The target was a putative pre-16S rRNA nuclease from Actinomycetota.

Target sequence: MRFVGLDYGHKRIGIAVSDSQGRIALPVQSFVRSKDQKGDIRKLASLIKEYEPAKIIAGNPVGLSGIAGASTQAVQQFLSELSREVEVEIMLHDERFSTAEASRRLREANMSTKAQRSVIDASAAAVILQSWLDGRLDKP

Starting nanobody, numbered sequentially along the chain: QVQLQESGGGLVQAGGSLRLSCAASGSISGIYNMGWYRQAPGKQREFVAISNRRGSADAGSVKGRFTISRDNAKNTVYLQMNSLEPEDTAVYYCNVLVGSSFYWGQGTQVTVSA

Here is the predicted structure of the unmutated complex.
């Protein structure tokens, strides 16, 4: 049973996938958003469908301690449209969202420009997905 | 700060073997996932192998040839690479999860000549 993790951002959406047994989250790539949200959703859905995930786990960008508002509504609208394209449940997960956001900001501030950035940018998605995988397995 | 030190790369002929090492140091309390990715020239960085307390996983393209292992006392992950092929030529990157953050090494070059 495979799962996909998403870290929604204004310019980039981080993508992580689990191994086939849903034990280990793997940062895979970052999807660069364009001005064409409908086209972006189609391309992103195509990428996700190749993994045949049982669920998609998306991080909440404002978290439990963040500010809700237009940014939150934009995330929810994007994910709703994506859900219709992939025909897979998208769950919101906020395992240490503020920690993941802080780590992303620090990595962006200190990141080398020489490495391929796509997989490095996916690390936050992998943190979110790994947190969800671990919580799932610890349930009675 | 987490620091990752990769070593063990180099030039080897096809059919040969290499063992990569990655030692984690610094603020590494709660280290969990440890693994390897690789990037060939002009290609996307791709998953190779990763291990955590629940098990390990490897890419299908390296199945049976590469073995991941860990020394938890040294916070070091290893990649034993056997039966190397020219297509394995890439920069190999260490990747670790510590607490709630993934960290990446600077990479070590592996070159497999025909």
């Amino acid at each position: 049973m495979r799962f996909v993790g998403l870290d929604y951002g204004h310019k980039r959406i981080g993508i992580a996938v689990s191994d086939s047994q849903g034990r280990i989250a793997l940062p895979v790539q970052s999807f660069v958003r364009s001005k064409d949200q409908k086209g972006d959703i189609r391309k992103l859905a195509s990428l996700i469908k190749e993994y045949e995930p049982a669920k998609i786990i998306a991080g909440n960008p404002v978290g439990l301690s963040g500010i809700a508002g237009a940014s939150t509504q934009a995330v929810q609208q994007f994910l709703s449209e994506l859900s219709r394209e992939v025909e897979v449940e998208i769950m919101l997960h906020d395992e240490r969202f503020s920690t993941a956001e802080a780590s992303r900001r620090l990595r962006e501030a200190n990141m080398s420009t020489k490495a391929q950035r796509s997989v490095i940018d996916a690390s936050a998605a992998a943190v979110i997905l790994q947190s969800w995988l671990d919580g799932r397995l610890d349930k009675p | 700060q987490v620091q990752l030190q990769e070593s063990g790369g180099g030039l080897v002929q096809a059919g040969g073997s290499l063992r990569l090492s990655c030692a984690a140091s610094g603020s590494i309390s709660g280290i969990y996932n440890m693994g390897w990715y690789r990037q060939a020239p002009g290609k996307q960085r791709e998953f190779v192998a990763i291990s955590n307390r629940r098990g390990s996983a490897d890419a299908g393209s390296v199945k049976g040839r590469f073995t991941i292992s860990r020394d938890n006392a040294k916070n070091t992950v290893y990649l034993q690479m056997n039966s190397l092929e020219p297509e394995d030529t890439a920069v190999y990157y260490c990747n670790v999860l510590v607490g709630s953050s993934f960290y990446w090494g600077q990479g070590t070059q592996v070159t497999v000549s025909a």

All structures and outcomes described here were computed, and none came from a binding experiment.

## Design 1: Arg53Ser

Arg53Ser replaced a CDR2 arginine that had no steady contact with the target. The design ranked lower than the starting nanobody and was dropped. It could not be placed on the target with confidence, and the starting contacts did not explain the loss.

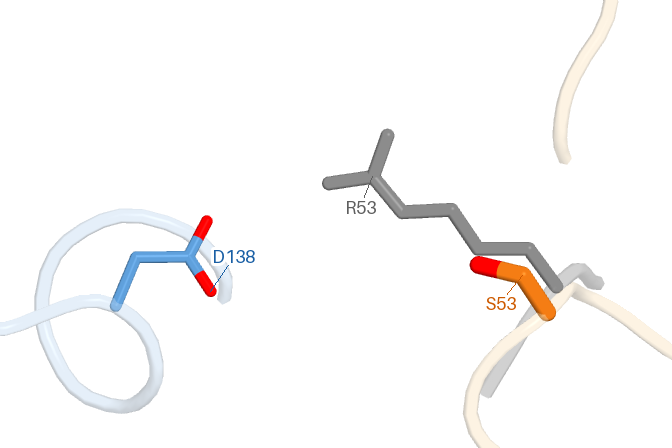
Arg53Ser near target Asp138, with the old side chain in gray, the new one in orange and the target residue in blue. These views use one predicted model apiece and draw its polar contacts as dashes; the text follows the consensus of the predictions, so the two can differ.

## Design 2: Asn33Ile, Ala57Arg and Ser100Lys

Asn33Ile removed a CDR1 hydrogen bond to target Gln130, while Ala57Arg in CDR2 and Ser100Lys in CDR3 replaced small residues resting against target Asp19 and Thr99, respectively. Predicted affinity decreased sharply, so the starting nanobody was retained. No reliable binding mode emerged. The lost hydrogen bond or crowding by the long cationic side chains may have been responsible, but the effects could not be separated.

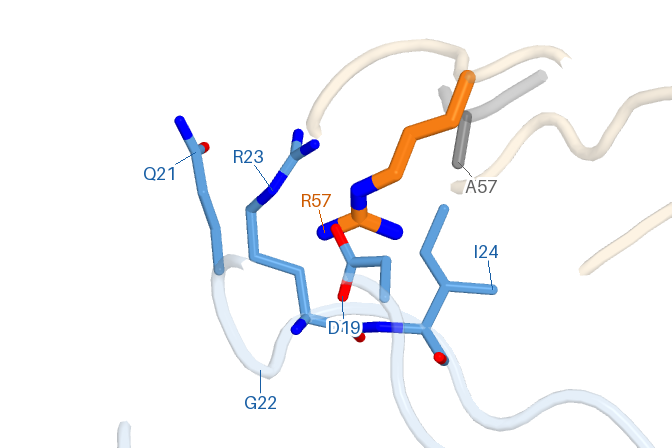
Ala57Arg overlaid on the earlier pose, near target Asp19, Arg23 and Ile24.

## Design 3: Tyr32His, Asn33Asp and Ala57Thr

Tyr32His and Asn33Asp altered the CDR1 residues that met target Gln130, through packing and a hydrogen bond respectively, and Ala57Thr enlarged the residue against target Asp19. The combination was computed to be highly unfavorable and was discarded. Its position on the target was uncertain. Aspartate cannot donate a side-chain hydrogen bond as asparagine does, which offered one possible cause among the three mutations.

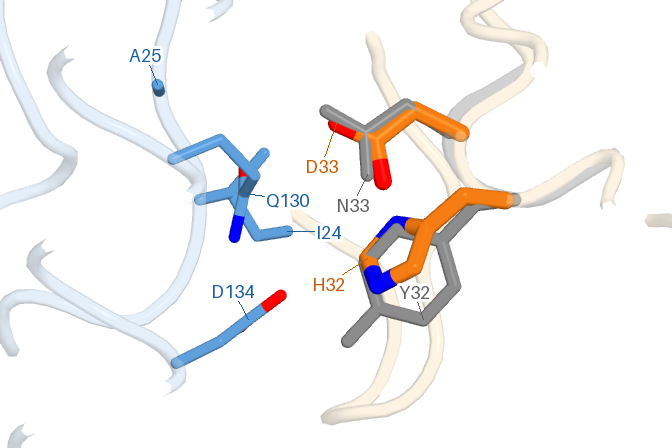
Asn33Asp and Tyr32His overlaid on the earlier pose, with target Ile24, Ala25, Gln130 and Asp134.

## Design 4: Asn95Tyr

Asn95Tyr introduced an aromatic ring at the base of CDR3, where the asparagine had no consistent target contact. The modelled interaction became much weaker, and the mutation was not kept. No dependable complex was obtained to explain this, although the bulky ring may have disturbed the loop or its neighbors.

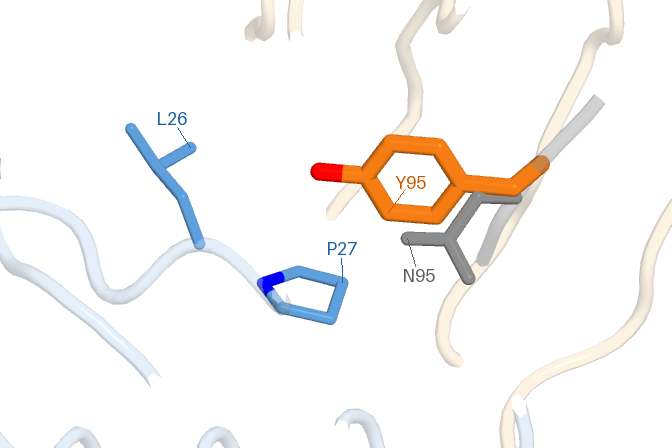
Asn95Tyr with target Leu26 and Pro27.

## Design 5: Tyr32Leu, Arg54Pro and Leu97Arg

Tyr32Leu and Leu97Arg changed the CDR1 and CDR3 residues lying against target Gln130. Arg54Pro replaced a CDR2 arginine that formed salt bridges with target Asp134 and Asp138, touched Leu137 and made a backbone hydrogen bond to Arg23.

This design ranked far lower than the starting nanobody and was set aside. Its contacts could not be assigned reliably. Proline has neither a positive charge nor a backbone NH, so it probably disrupted the arginine's interactions, though the other mutations may also have contributed.

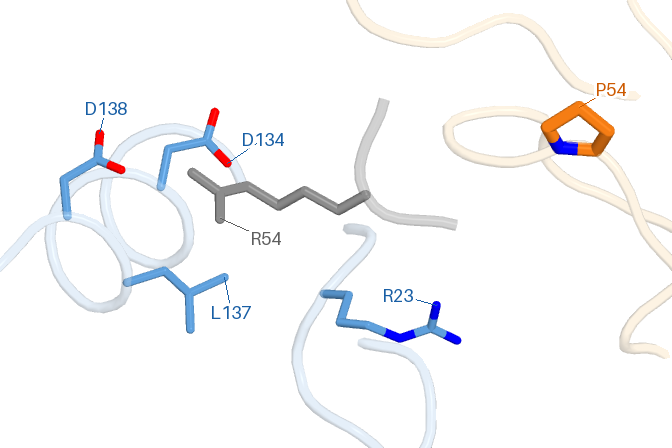
Arg54Pro overlaid on the earlier pose, with target Arg23, Asp134, Leu137 and Asp138.

## Design 6: Tyr32Glu, Asn33Thr and Asn52Gly

Tyr32Glu and Asn33Thr changed the CDR1 pair at target Gln130, and Asn52Gly removed a CDR2 side chain that leaned on target Ile24. Together they were predicted to impair binding severely and were not carried forward. The complex was poorly defined. Weakened contacts at either site, or a more flexible CDR2, were plausible causes.

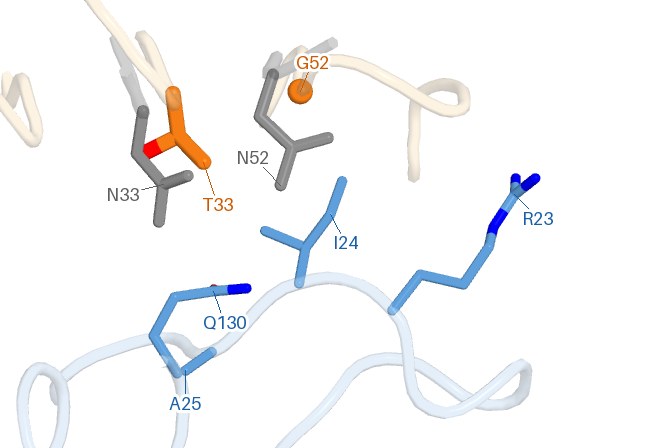
Asn33Thr and Asn52Gly with target Arg23, Ile24, Ala25 and Gln130.

## Design 7: Phe102Leu

Phe102Leu replaced the CDR3 ring that sat against target Pro27 and the helix residues Ser123, Ala126 and Val127. A large decrease in predicted affinity followed, and phenylalanine was retained. The variant had no trustworthy placement. Because leucine is also hydrophobic, the result suggested that this largely nonpolar patch called for the size or flat shape of the ring.

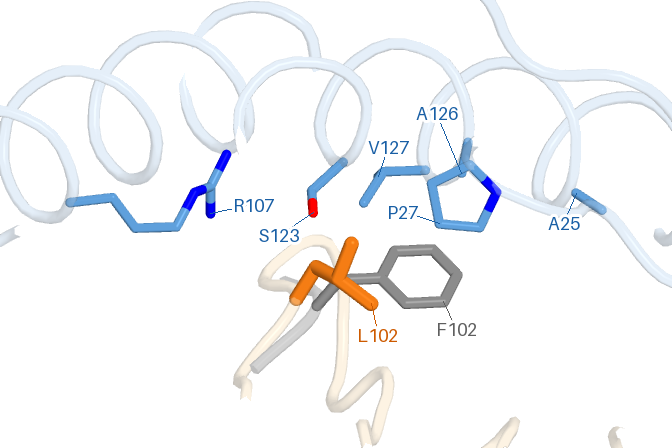
Phe102Leu overlaid on the earlier pose, with target Pro27, Ser123, Ala126 and Val127.

## Design 8: Asn33Thr

Asn33Thr, this time alone, replaced the hydrogen-bonding partner of target Gln130. It was computed to be strongly unfavorable, leaving the starting nanobody as the best design so far. No clear binding mode was found. Threonine is polar but shorter and branched, and probably could not reproduce the amide's hydrogen bond. This mutation could have sufficed for the loss in design 6, although that did not show its companions to be harmless.

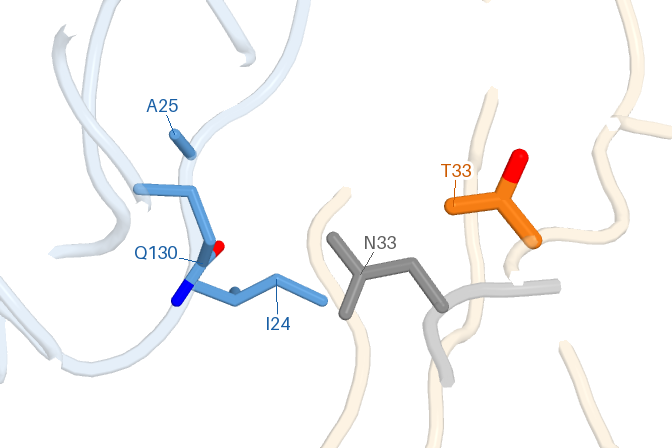
Asn33Thr with target Ile24, Ala25 and Gln130.

## Design 9: Tyr32Ser

Tyr32Ser exchanged the CDR1 ring lying against target Gln130 for a small polar side chain. The mutation was predicted to improve binding, and this became the best design so far.

Ser32 had no steady target contact. Elsewhere, binder Arg53 gained a salt bridge with target Asp138, while binder Phe102 lost contact with target Pro27. Removing the ring may have let the nanobody settle with CDR2 better placed against the target's acidic residues. The earlier histidine, leucine and glutamate substitutions at position 32 had all come with other mutations, so their own effects were unknown.

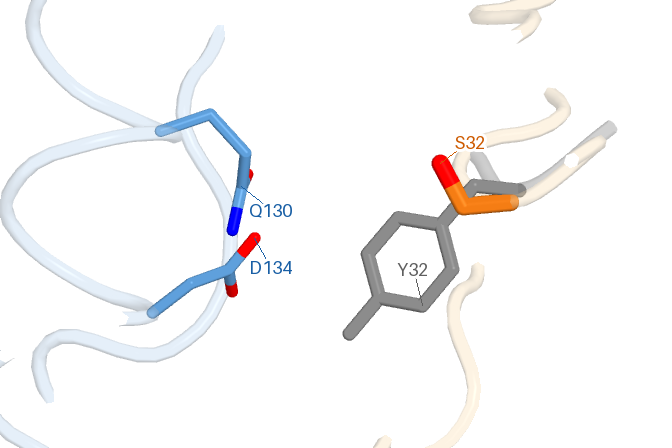
Tyr32Ser with target Gln130 and Asp134.

## Design 10: Ser101Arg

Ser101Arg was added to the Tyr32Ser design at a CDR3 position without a stable target contact. Predicted affinity was essentially unchanged, and the mutation was not adopted. The arginine only grazed target Thr99 and Val127, apparently finding no partner for its charge.

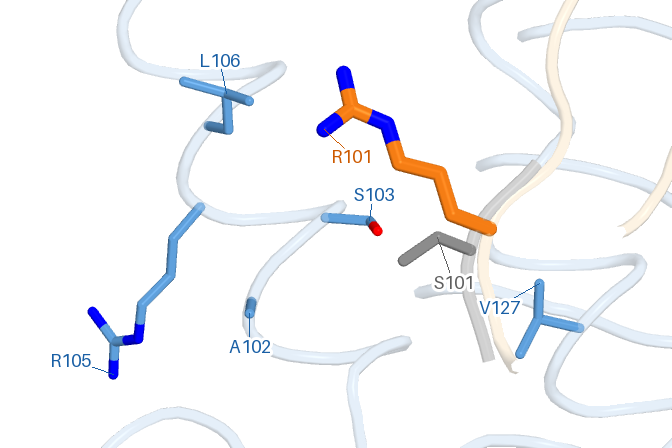
Ser101Arg with target Ala102, Ser103, Arg105, Leu106 and Val127.

## Design 11: Ser100Gly

Ser100Gly removed a CDR3 side chain that only brushed target Thr99 and Val127. The design ranked about level with Tyr32Ser alone, which remained the best design so far. Gly100 made a backbone hydrogen bond to target Thr99, but greater loop flexibility may have offset any benefit.

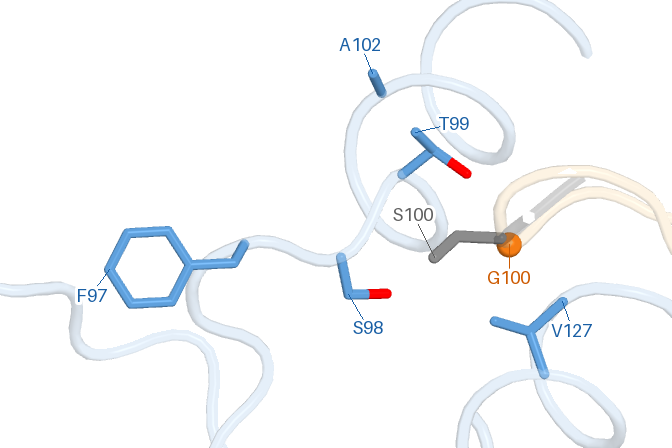
Ser100Gly with target Phe97, Thr99 and Val127.

## Design 12: Ile50Ala, Ser100Gly and Ser101Arg

Ile50Ala shortened a CDR2 side chain that rested on target Ile24 and Leu26. It was combined with Ser100Gly and Ser101Arg, which replaced serines with little or no target contact. The modelled interaction grew stronger, and all three mutations were carried forward with Tyr32Ser.

Ala50 kept only marginal contact with target Ile24 and Leu26, Gly100 made its backbone hydrogen bond to target Thr99, and Arg101 just reached target Ser103. Binder Asn33 also gained packing against target Gln130, as did framework Trp104 against target Pro27. Since each CDR3 mutation had been neutral alone, the smaller residue at position 50 may have allowed a closer fit. Ile50Ala was not tested separately, however, so the gain could be assigned only to the combination.

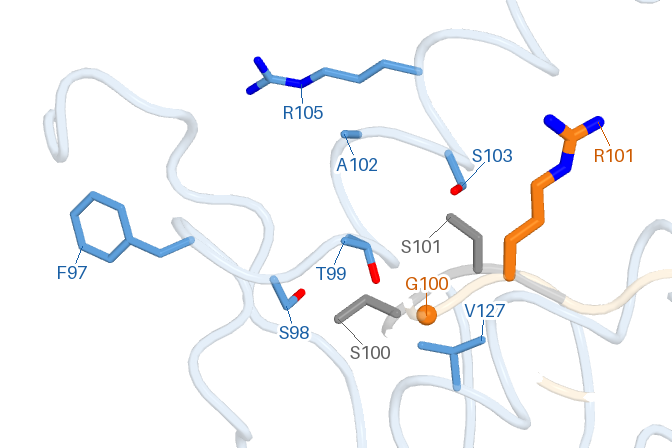
Ser100Gly and Ser101Arg with target Phe97, Thr99, Ser103 and Val127.

## Design 13: Leu97Thr

Leu97Thr put a shorter, more polar residue in place of the CDR3 leucine that lay against target Gln130. The design ranked far lower than the best design so far, and leucine was kept.

Thr97 made no lasting target contact. Binder Asn33 and Trp104 lost the packing gained in design 12, although binder Phe102 regained contact with target Pro27. The leucine's nonpolar reach therefore seemed to support both its own contact and the fit around it.

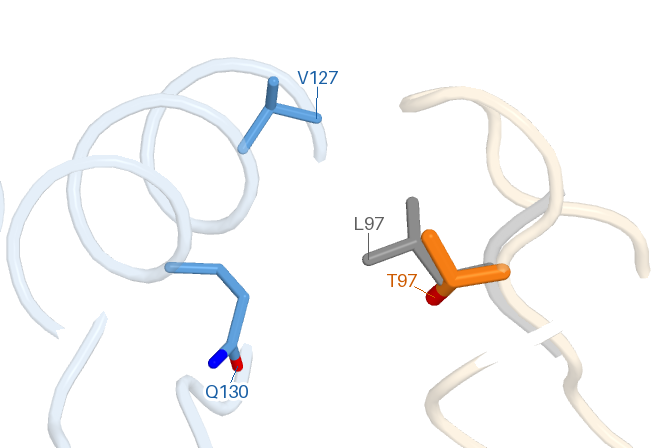
Leu97Thr with target Val127 and Gln130.

## Design 14: Gly100Ser

Gly100Ser restored the original serine where glycine had made a backbone hydrogen bond to target Thr99. Predicted affinity increased, making this the best design so far.

Ser100 now packed against target Phe97. Neighboring binder Arg101 formed a salt bridge with target Glu108 and lay against target Arg104, despite their like charges, while framework Tyr37 lost its hydrogen bond to the backbone of target Pro27. Serine may have favored a loop shape that directed the arginine toward the glutamate. Serine and glycine had ranked alike in design 11, so the preference appeared to depend on Ala50, Arg101 or both in the binder.

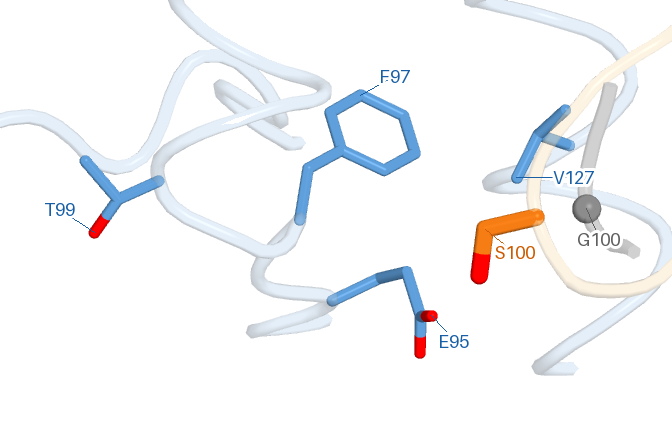
Gly100Ser with target Glu95, Phe97, Thr99 and Val127.

## Design 15: Asn33Arg

Asn33Arg replaced the CDR1 amide that both hydrogen-bonded to target Gln130 and packed against it. The mutation was predicted to impair binding greatly and was rejected.

Arg33 instead contacted target Ile24 and hydrogen-bonded to the backbone of target Ala25. Binder Tyr37 recovered its hydrogen bond, but Ser100 and Arg101 lost their contacts with target Phe97 and Arg104, respectively. The longer side chain probably shifted the interface, and its new contacts did not appear to compensate for leaving Gln130.

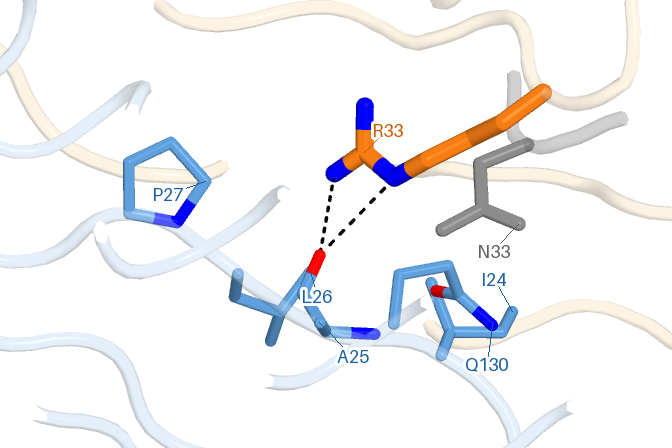
Asn33Arg with target Ile24, Ala25, Pro27 and Gln130.

## Overall result and what the predictions favored

Design 14 was the best overall. It carried Tyr32Ser, Ile50Ala and Ser101Arg, ranked far higher than the starting nanobody and had a confidently predicted interface.

Final sequence: QVQLQESGGGLVQAGGSLRLSCAASGSISGISNMGWYRQAPGKQREFVAASNRRGSADAGSVKGRFTISRDNAKNTVYLQMNSLEPEDTAVYYCNVLVGSRFYWGQGTQVTVSA

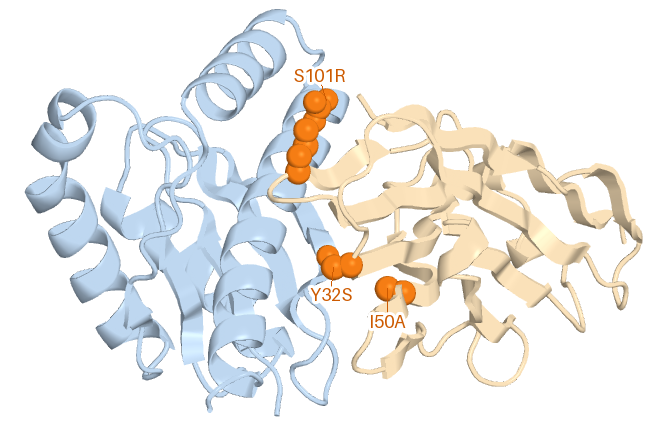
The final complex, with the target in pale blue, the binder in pale orange and the side chains that differ from the start as orange spheres.

The predictions most clearly favored keeping three binder residues: an asparagine at 33 to hydrogen-bond with target Gln130, a nonpolar leucine at 97 to pack against the same residue, and an aromatic phenylalanine at 102 to cover target Pro27, Ser123, Ala126 and Val127. The framework aromatics Tyr37, Phe47 and Trp104 extended this surface over target Leu26, Pro27 and Val119, although they were never varied.

Around this core, the favored design met the target's acidic residues with arginines. Binder Arg53 paired with target Asp138, Arg54 with Asp134 and Asp138, and Arg101 with Glu108. That last pairing appeared only with both Ala50 and Ser100 in the binder. Small residues were also favored at position 32 (serine) and, in combination, at position 50 (alanine), even though both gave up direct contact.

The predictions argued against threonine or arginine at binder position 33, serine at 53, tyrosine at 95, threonine at 97 and leucine at 102. Proline at 54 and larger residues at 57 occurred only in unfavorable combinations, so the case for avoiding them was less certain.